The target is a catechol 2,3-dioxygenase-like lactoylglutathione lyase family enzyme.

Target sequence: MDTASVRYFVHDVDSSVGFYTGHLGFEVAFRAAGGFAVLSRGPLRLLLSATGGSGGATRPAADGRRPGPGGWNRIQISVDDLDGVVDELRSAGADFRNEIVVGNGGRQILLDDPSGNPVELFEPAAR

Starting nanobody, numbered sequentially along the chain: QLQLVESGGGLVQPGGSLRLSCEASGFTLIFSVMGWYRQAPGKQRELVAYILGEGYKEYADSVKGRFTISRDNAKNTVYLQMNSLRPEDTAIYYCAKARMRDGGPYVSYWGKGTPVTVSS

This is the structural model for those sequences.
Amino acid sequence: MDTASVRYFVHDVDSSVGFYTGHLGFEVAFRAAGGFAVLSRGPLRLLLSATGGSGGATRPAADGRRPGPGGWNRIQISVDDLDGVVDELRSAGADFRNEIVVGNGGRQILLDDPSGNPVELFEPAAR
Amino acid sequence: QLQLVESGGGLVQPGGSLRLSCEASGFTLIFSVMGWYRQAPGKQRELVAYILGEGYKEYADSVKGRFTISRDNAKNTVYLQMNSLRPEDTAIYYCAKARMRDGGPYVSYWGKGTPVTVSS
Repeated sequence: MDTASVRYFVHDVDSSVGFYTGHLGFEVAFRAAGGFAVLSRGPLRLLLSATGGSGGATRPAADGRRPGPGGWNRIQISVDDLDGVVDELRSAGADFRNEIVVGNGGRQILLDDPSGNPVELFEPAAR
Repeated sequence: QLQLVESGGGLVQPGGSLRLSCEASGFTLIFSVMGWYRQAPGKQRELVAYILGEGYKEYADSVKGRFTISRDNAKNTVYLQMNSLRPEDTAIYYCAKARMRDGGPYVSYWGKGTPVTVSS
């Protein structure tokens, strides 16, 4: 069974690896010179590609547009203690796009990684 | 409380150098996007440089090759080394905590500013 991956473009791979491994429970699966890393968290594989790097994924589109971080499409990470994780990340200088939102399935907030990619933190409701 | 305190400004002759410091409190710099902005008399505040991590830095065209941004996470401090100063560099310089958005850094918190005057 093949694993699907998500690719995030980042401005700085080293600081991005620290962000995901230090606070979000990711581990390094692979790291290459030249601005590329693969992180894993359970079944999720997250590819980090430096903007302006030499890899194929960083090449311009046919119309000249270049890949970059940002947007609204995001990975979602389930956490047990959303308030605690948010407090820790704020203390480390991370930024959020909103405040905690209460929904039908639990609570969520939209985190920015250091390059401005969105990461959704989700705390499922108790059963 | 978030606080950014700039220092190192002053009067300097053209061609001289200054090193600005910005000490942060209330958060650590490790995942922050930090920047320096300046506002000359009668002008709008403009980006000078920003830093993300230890390796990613961007500069305004007017300062490239003359200014260097850096950070020291242990001291929770961001620096701006300004070399080959010109009279047009005269401004109040502001440290800023920012976030990355489409189009570059978007400031979420400003320091108080430190004045720099370049004149004979």

Structures and binding changes alike come from a prediction model's assessment of each variant, not from measurements.

The first variant made two swaps in the binder's CDR3 loop, K97D and R101Y, reversing one positive charge and replacing another with an aromatic ring. The starting design had no reliable placement on the target, so neither old residue had known contacts. The pair was predicted to diminish binding, and the start remained the running best.

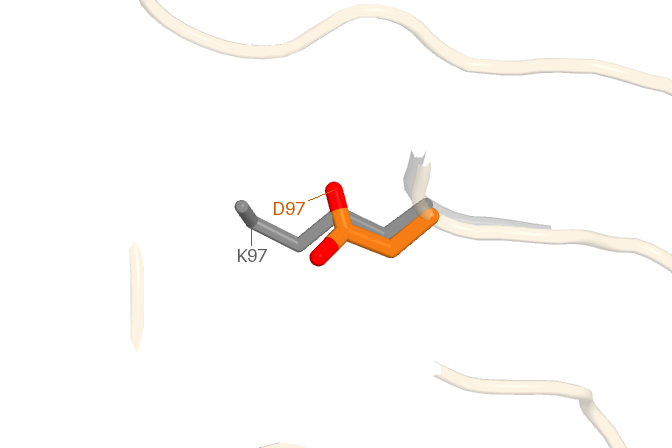
K97D, with the old binder laid onto the new pose and no target residue near enough to draw; close-ups show old side chains in gray, new ones in orange and target residues in blue. Here and below, any dashes link polar atoms that lie close in one sampled model; the description keeps to bonds found in a majority of the models.

In CDR2, L52P and G55H brought in a rigid proline and replaced a flexible glycine with histidine. The modelled interaction got weaker. Both swaps restrict the backbone, which may have mattered, but the placement stayed too uncertain to tell.

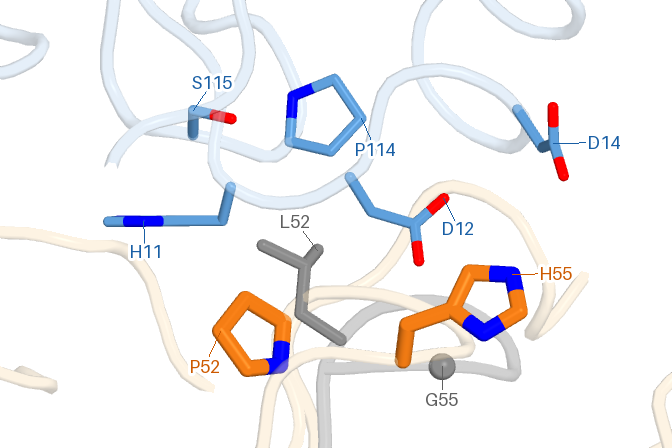
L52P and G55H beside the target's His11, Asp12, Asp14, Pro114 and Ser115.

Next, T28V removed a hydroxyl from CDR1 while Y56T removed an aromatic ring from CDR2. By the model, this variant was less likely to bind than the start, with no dependable contacts to say why.

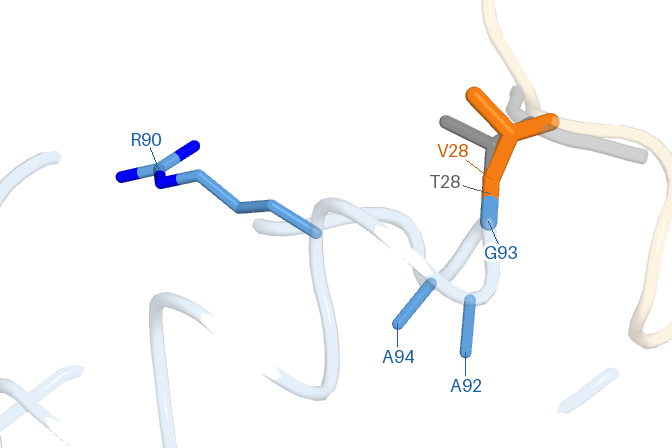
T28V near the target's Arg90, Ala92, Gly93 and Ala94, with the old binder laid onto the new pose.

I30N and F31M changed two hydrophobic neighbours in CDR1, making one polar and the other more flexible. Predicted binding fell. Losing nonpolar surface was a possible cause, though the binder again had no settled position.

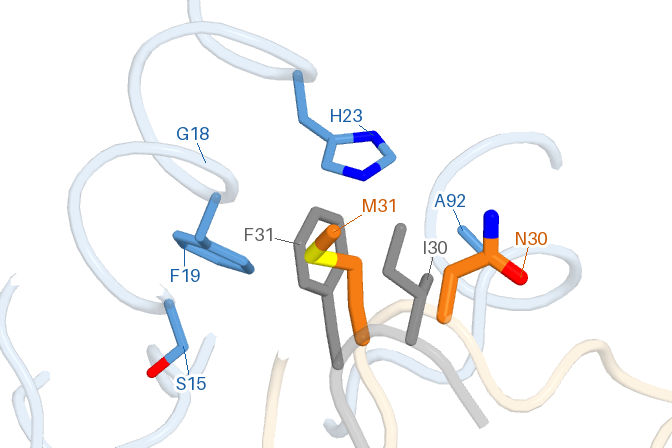
I30N and F31M with the target's Ser15, Gly18, Phe19, His23 and Ala92.

S32R put a long, positive side chain in CDR1, and L52T put a small, polar one in CDR2. Together they weakened the modelled interaction, and the structure was too doubtful to blame either swap.

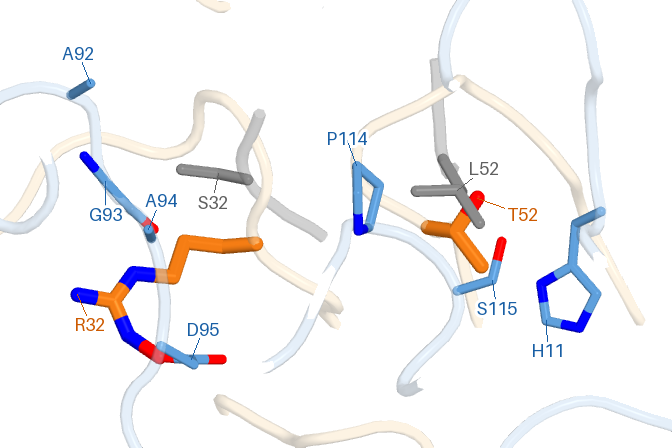
S32R and L52T among target residues including His11, Asp95, Pro114 and Ser115.

R101G and S108A trimmed two CDR3 side chains, removing a charge and a hydroxyl. This too was predicted to diminish binding, with no trustworthy contacts to interpret. None of the swaps so far was kept.

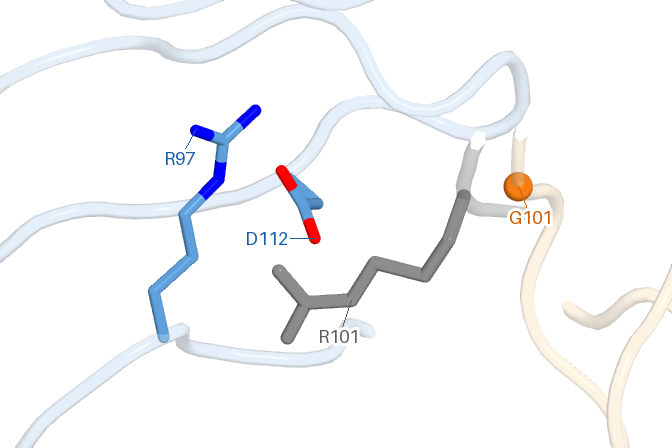
R101G beside the target's Arg97 and Asp112.

L52Q offered an amide in CDR2, while A98L added bulk in CDR3. The modelled interaction got stronger, and this variant became the running best. The binder now had a credible pose: its Gln52 hydrogen-bonded to the target's His11 and Ser115 and rested against Asp12 and Pro114, while its Leu98 only grazed the target's Asp95. The amide may have suited those polar loops, or the leucine may have shaped CDR3; the pair could not separate the two.

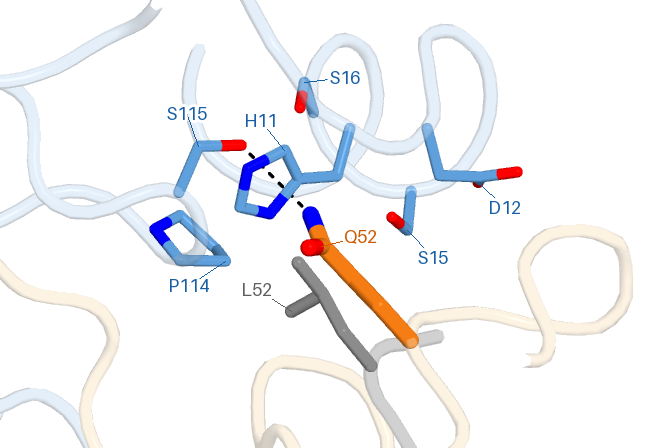
L52Q with the target's His11, Asp12, Ser15, Ser16, Pro114 and Ser115.

On that background came T28V and F31Y. The binder's Thr28 had brushed the target's Ser91, Ala92 and Gly93, and its Phe31 had nestled against a helical patch formed by Gly18, Phe19, His23 and Ala92. The variant was far less likely to bind, by the model, and was dropped. It lost its defined pose, a large response to modest swaps that the old contacts did not explain.

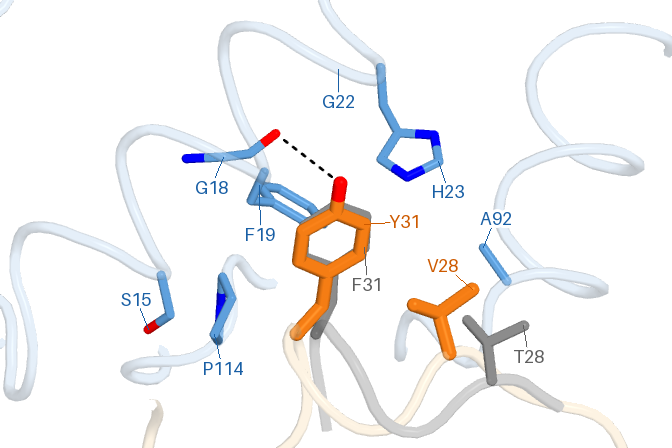
T28V and F31Y with target residues including Gly18, Phe19, His23 and Ala92.

The next variant combined F31Y, Q52L and E58K. In the running best, Phe31 lay on the helical patch, Gln52 bonded to the target's His11 and Ser115, and Glu58 in CDR2 had no lasting contact. The trio was predicted to boost binding and was carried forward. Tyr31 kept the ring's packing and added a hydrogen bond to the backbone of the target's Gly18. Leu52 gave up the amide's bonds but lay against the target's His11, Asp12 and Pro114, while Lys58 found no steady partner. Tyrosine's hydroxyl plausibly helped, but given its previous showing, any benefit seemed to depend on the accompanying swaps.

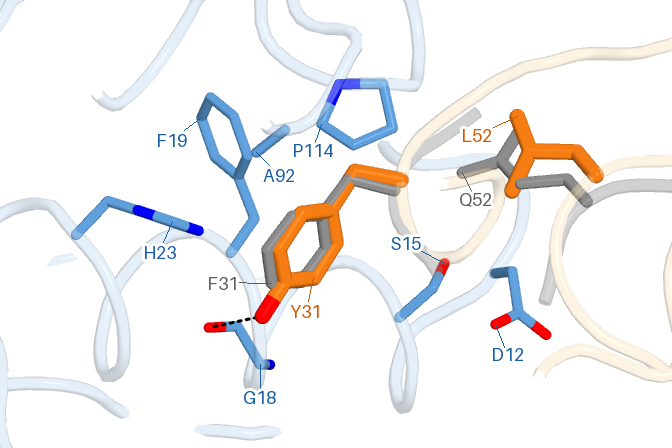
F31Y and Q52L with target residues including Asp12, Gly18, Phe19, His23 and Pro114.

L29F and G55S altered the binder's Leu29, which had no consistent target contact, and Gly55, which skimmed the target's Asp12. The modelled interaction strengthened, making this the running best. The new residues touched no more than the old ones had. Elsewhere, the binder's Thr28 moved its backbone hydrogen bond from the target's Ser91 to Ala92, and its Tyr31 lost contact with Ala92. That suggested an indirect effect, perhaps a resettling of CDR1.

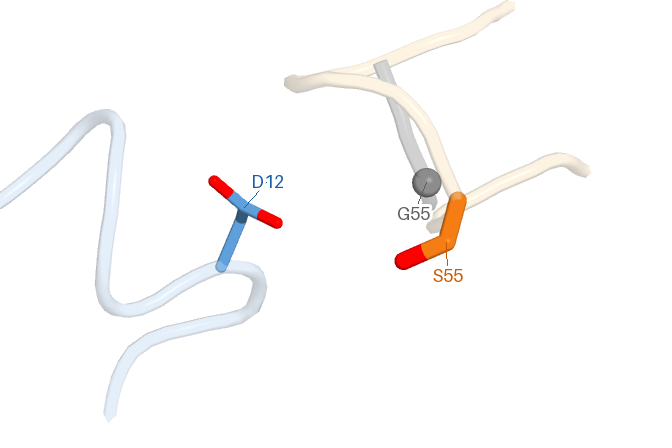
G55S next to the target's Asp12.

Y31N and D102T followed. The binder's Tyr31 had covered the target's Gly18, Phe19 and His23, whereas its Asp102 had only just reached Gly71. Predicted binding dropped sharply, and both swaps were discarded. No reliable pose remained. Asparagine was probably too small and polar to replace the ring, although D102T could have contributed.

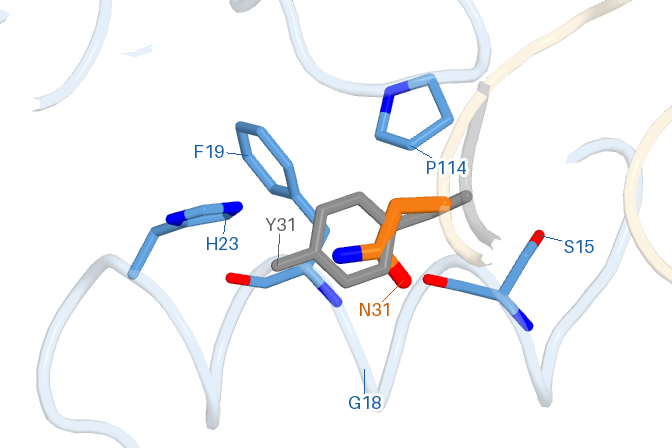
Y31N facing the target's Ser15, Gly18, Phe19, His23 and Pro114.

E54K and S55W changed two CDR2 residues that each lightly touched the target's Asp12. The modelled interaction became much weaker, leaving the running best unchanged. Lysine near an aspartate might look attractive, yet the binder's placement became uncertain. The bulky tryptophan may have crowded a spot that had accommodated glycine and serine.

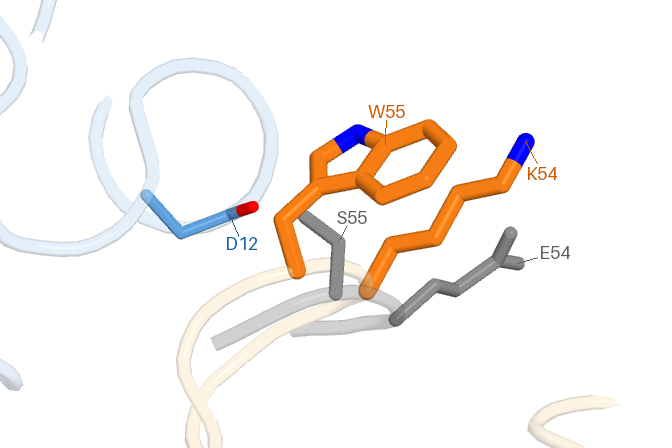
E54K and S55W near the target's Asp12.

Then came T28L, G53N and Y56Q. The binder's Thr28 had shared a backbone hydrogen bond with the target's Ala92, its Gly53 had grazed Asp12 and Ser15, and its Tyr56 had both leaned on and hydrogen-bonded to His11. By the model, this variant was much less likely to bind, and it was set aside. With no clear pose left, possible causes included the missing ring and crowding where the glycine had been.

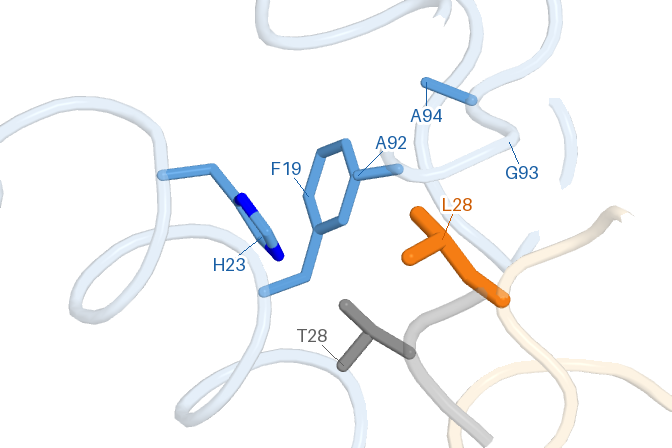
T28L with the target's Phe19, His23, Ala92, Gly93 and Ala94.

S55D and Y56N replaced the serine at the edge of the target's Asp12 and the tyrosine against its His11. The pair was predicted to diminish binding greatly and was not kept. The binder again lacked a convincing position. Its new aspartate may have repelled Asp12, and asparagine could hardly supply tyrosine's broad face to the histidine.

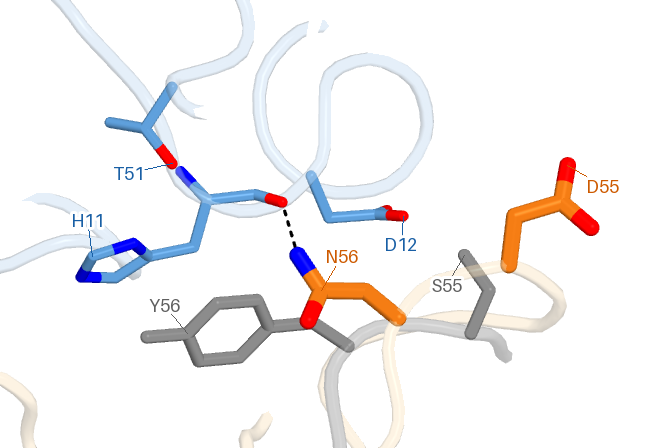
S55D and Y56N beside the target's His11, Asp12 and Thr51.

K97N and R99N neutralized two CDR3 charges. The binder's Lys97 had formed a salt bridge with the target's Asp95 and lain against Gly93, hydrogen-bonding to its backbone. The binder's Arg99 had rested on Asp95, bonded to the Phe96 backbone and paired with Asp112. The modelled interaction got far weaker, so the running best stood. Asn97 made no stable contact, and Asn99 kept only the packing against Asp95. The binder's Arg101 left the target's Arg97 and formed a salt bridge with Asp95, apparently without making up the loss. Short, neutral amides likely lacked both the reach and the charge for this acidic area.

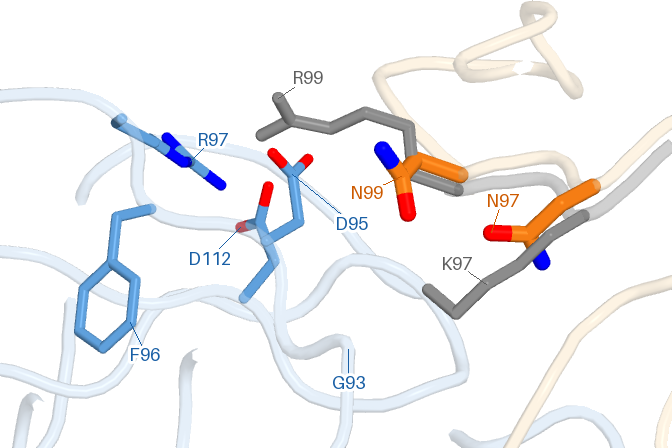
K97N and R99N with the target's Gly93, Asp95, Phe96, Arg97 and Asp112.

T28V and I30P revisited CDR1, where Thr28 held its backbone bond to the target's Ala92 and Ile30 brushed the target's Ser15. This variant was more likely to bind, by the model, and both swaps were kept. Val28 preserved the bond and added packing against Ala92, while Pro30 still only skimmed Ser15. Valine's nonpolar side chain may have suited the alanine, and proline may have steadied the loop. Because T28V had also appeared in two variants with weaker predictions, its value probably depended on its neighbours.

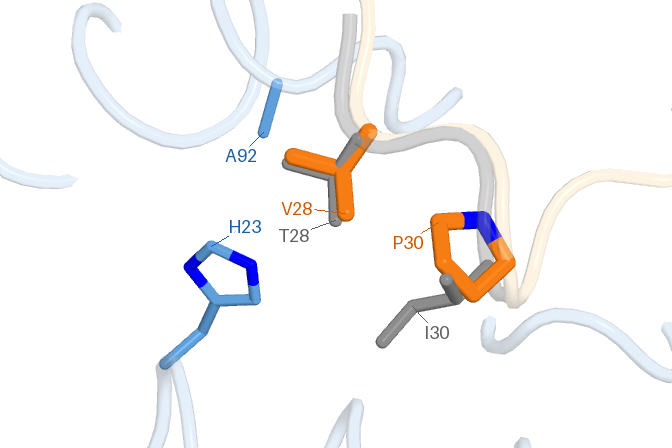
T28V and I30P with the target's His23 and Ala92.

That variant was the overall best, carrying T28V, L29F, I30P, F31Y, G55S, E58K and A98L, with position 52 back at leucine. It was predicted to be far more likely to bind than the start, though confidence in its interface was only moderate.

Final sequence: QLQLVESGGGLVQPGGSLRLSCEASGFVFPYSVMGWYRQAPGKQRELVAYILGESYKKYADSVKGRFTISRDNAKNTVYLQMNSLRPEDTAIYYCAKLRMRDGGPYVSYWGKGTPVTVSS

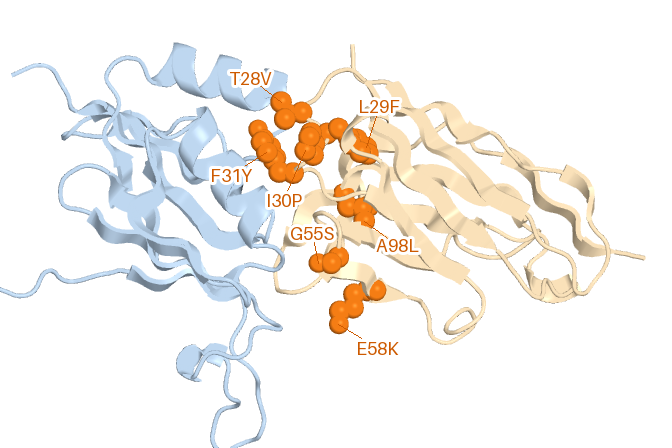
The whole final complex, with the target in pale blue, the binder in pale orange and side chains that differ from the start as orange spheres.

For this target, the predictions favored a CDR1 that fitted the helical patch. That meant an aromatic ring at binder position 31, where the final tyrosine lay against the target's Ser15, Gly18, Phe19 and His23 and hydrogen-bonded to His23, and a compact residue at 28, bonded through its backbone to Ala92. In CDR2, they favored leucine or glutamine at 52, against the target's His11 and Asp12, and tyrosine at 56, also against His11.

In CDR3, they favored long, positive side chains. In the final model, the binder's Lys97 paired with the target's Asp95, its Arg99 held the Phe96 backbone, and its Arg101 bridged to Asp112 despite lying against the target's like-charged Arg97. The binder's Met100 added packing against Ser115.

The predictions argued against removing the rings at binder positions 31 and 56, stripping CDR3's positive charges, or putting bulky or acidic residues at 55. Since every swap was made alongside others, these preferences remained inferences from combinations.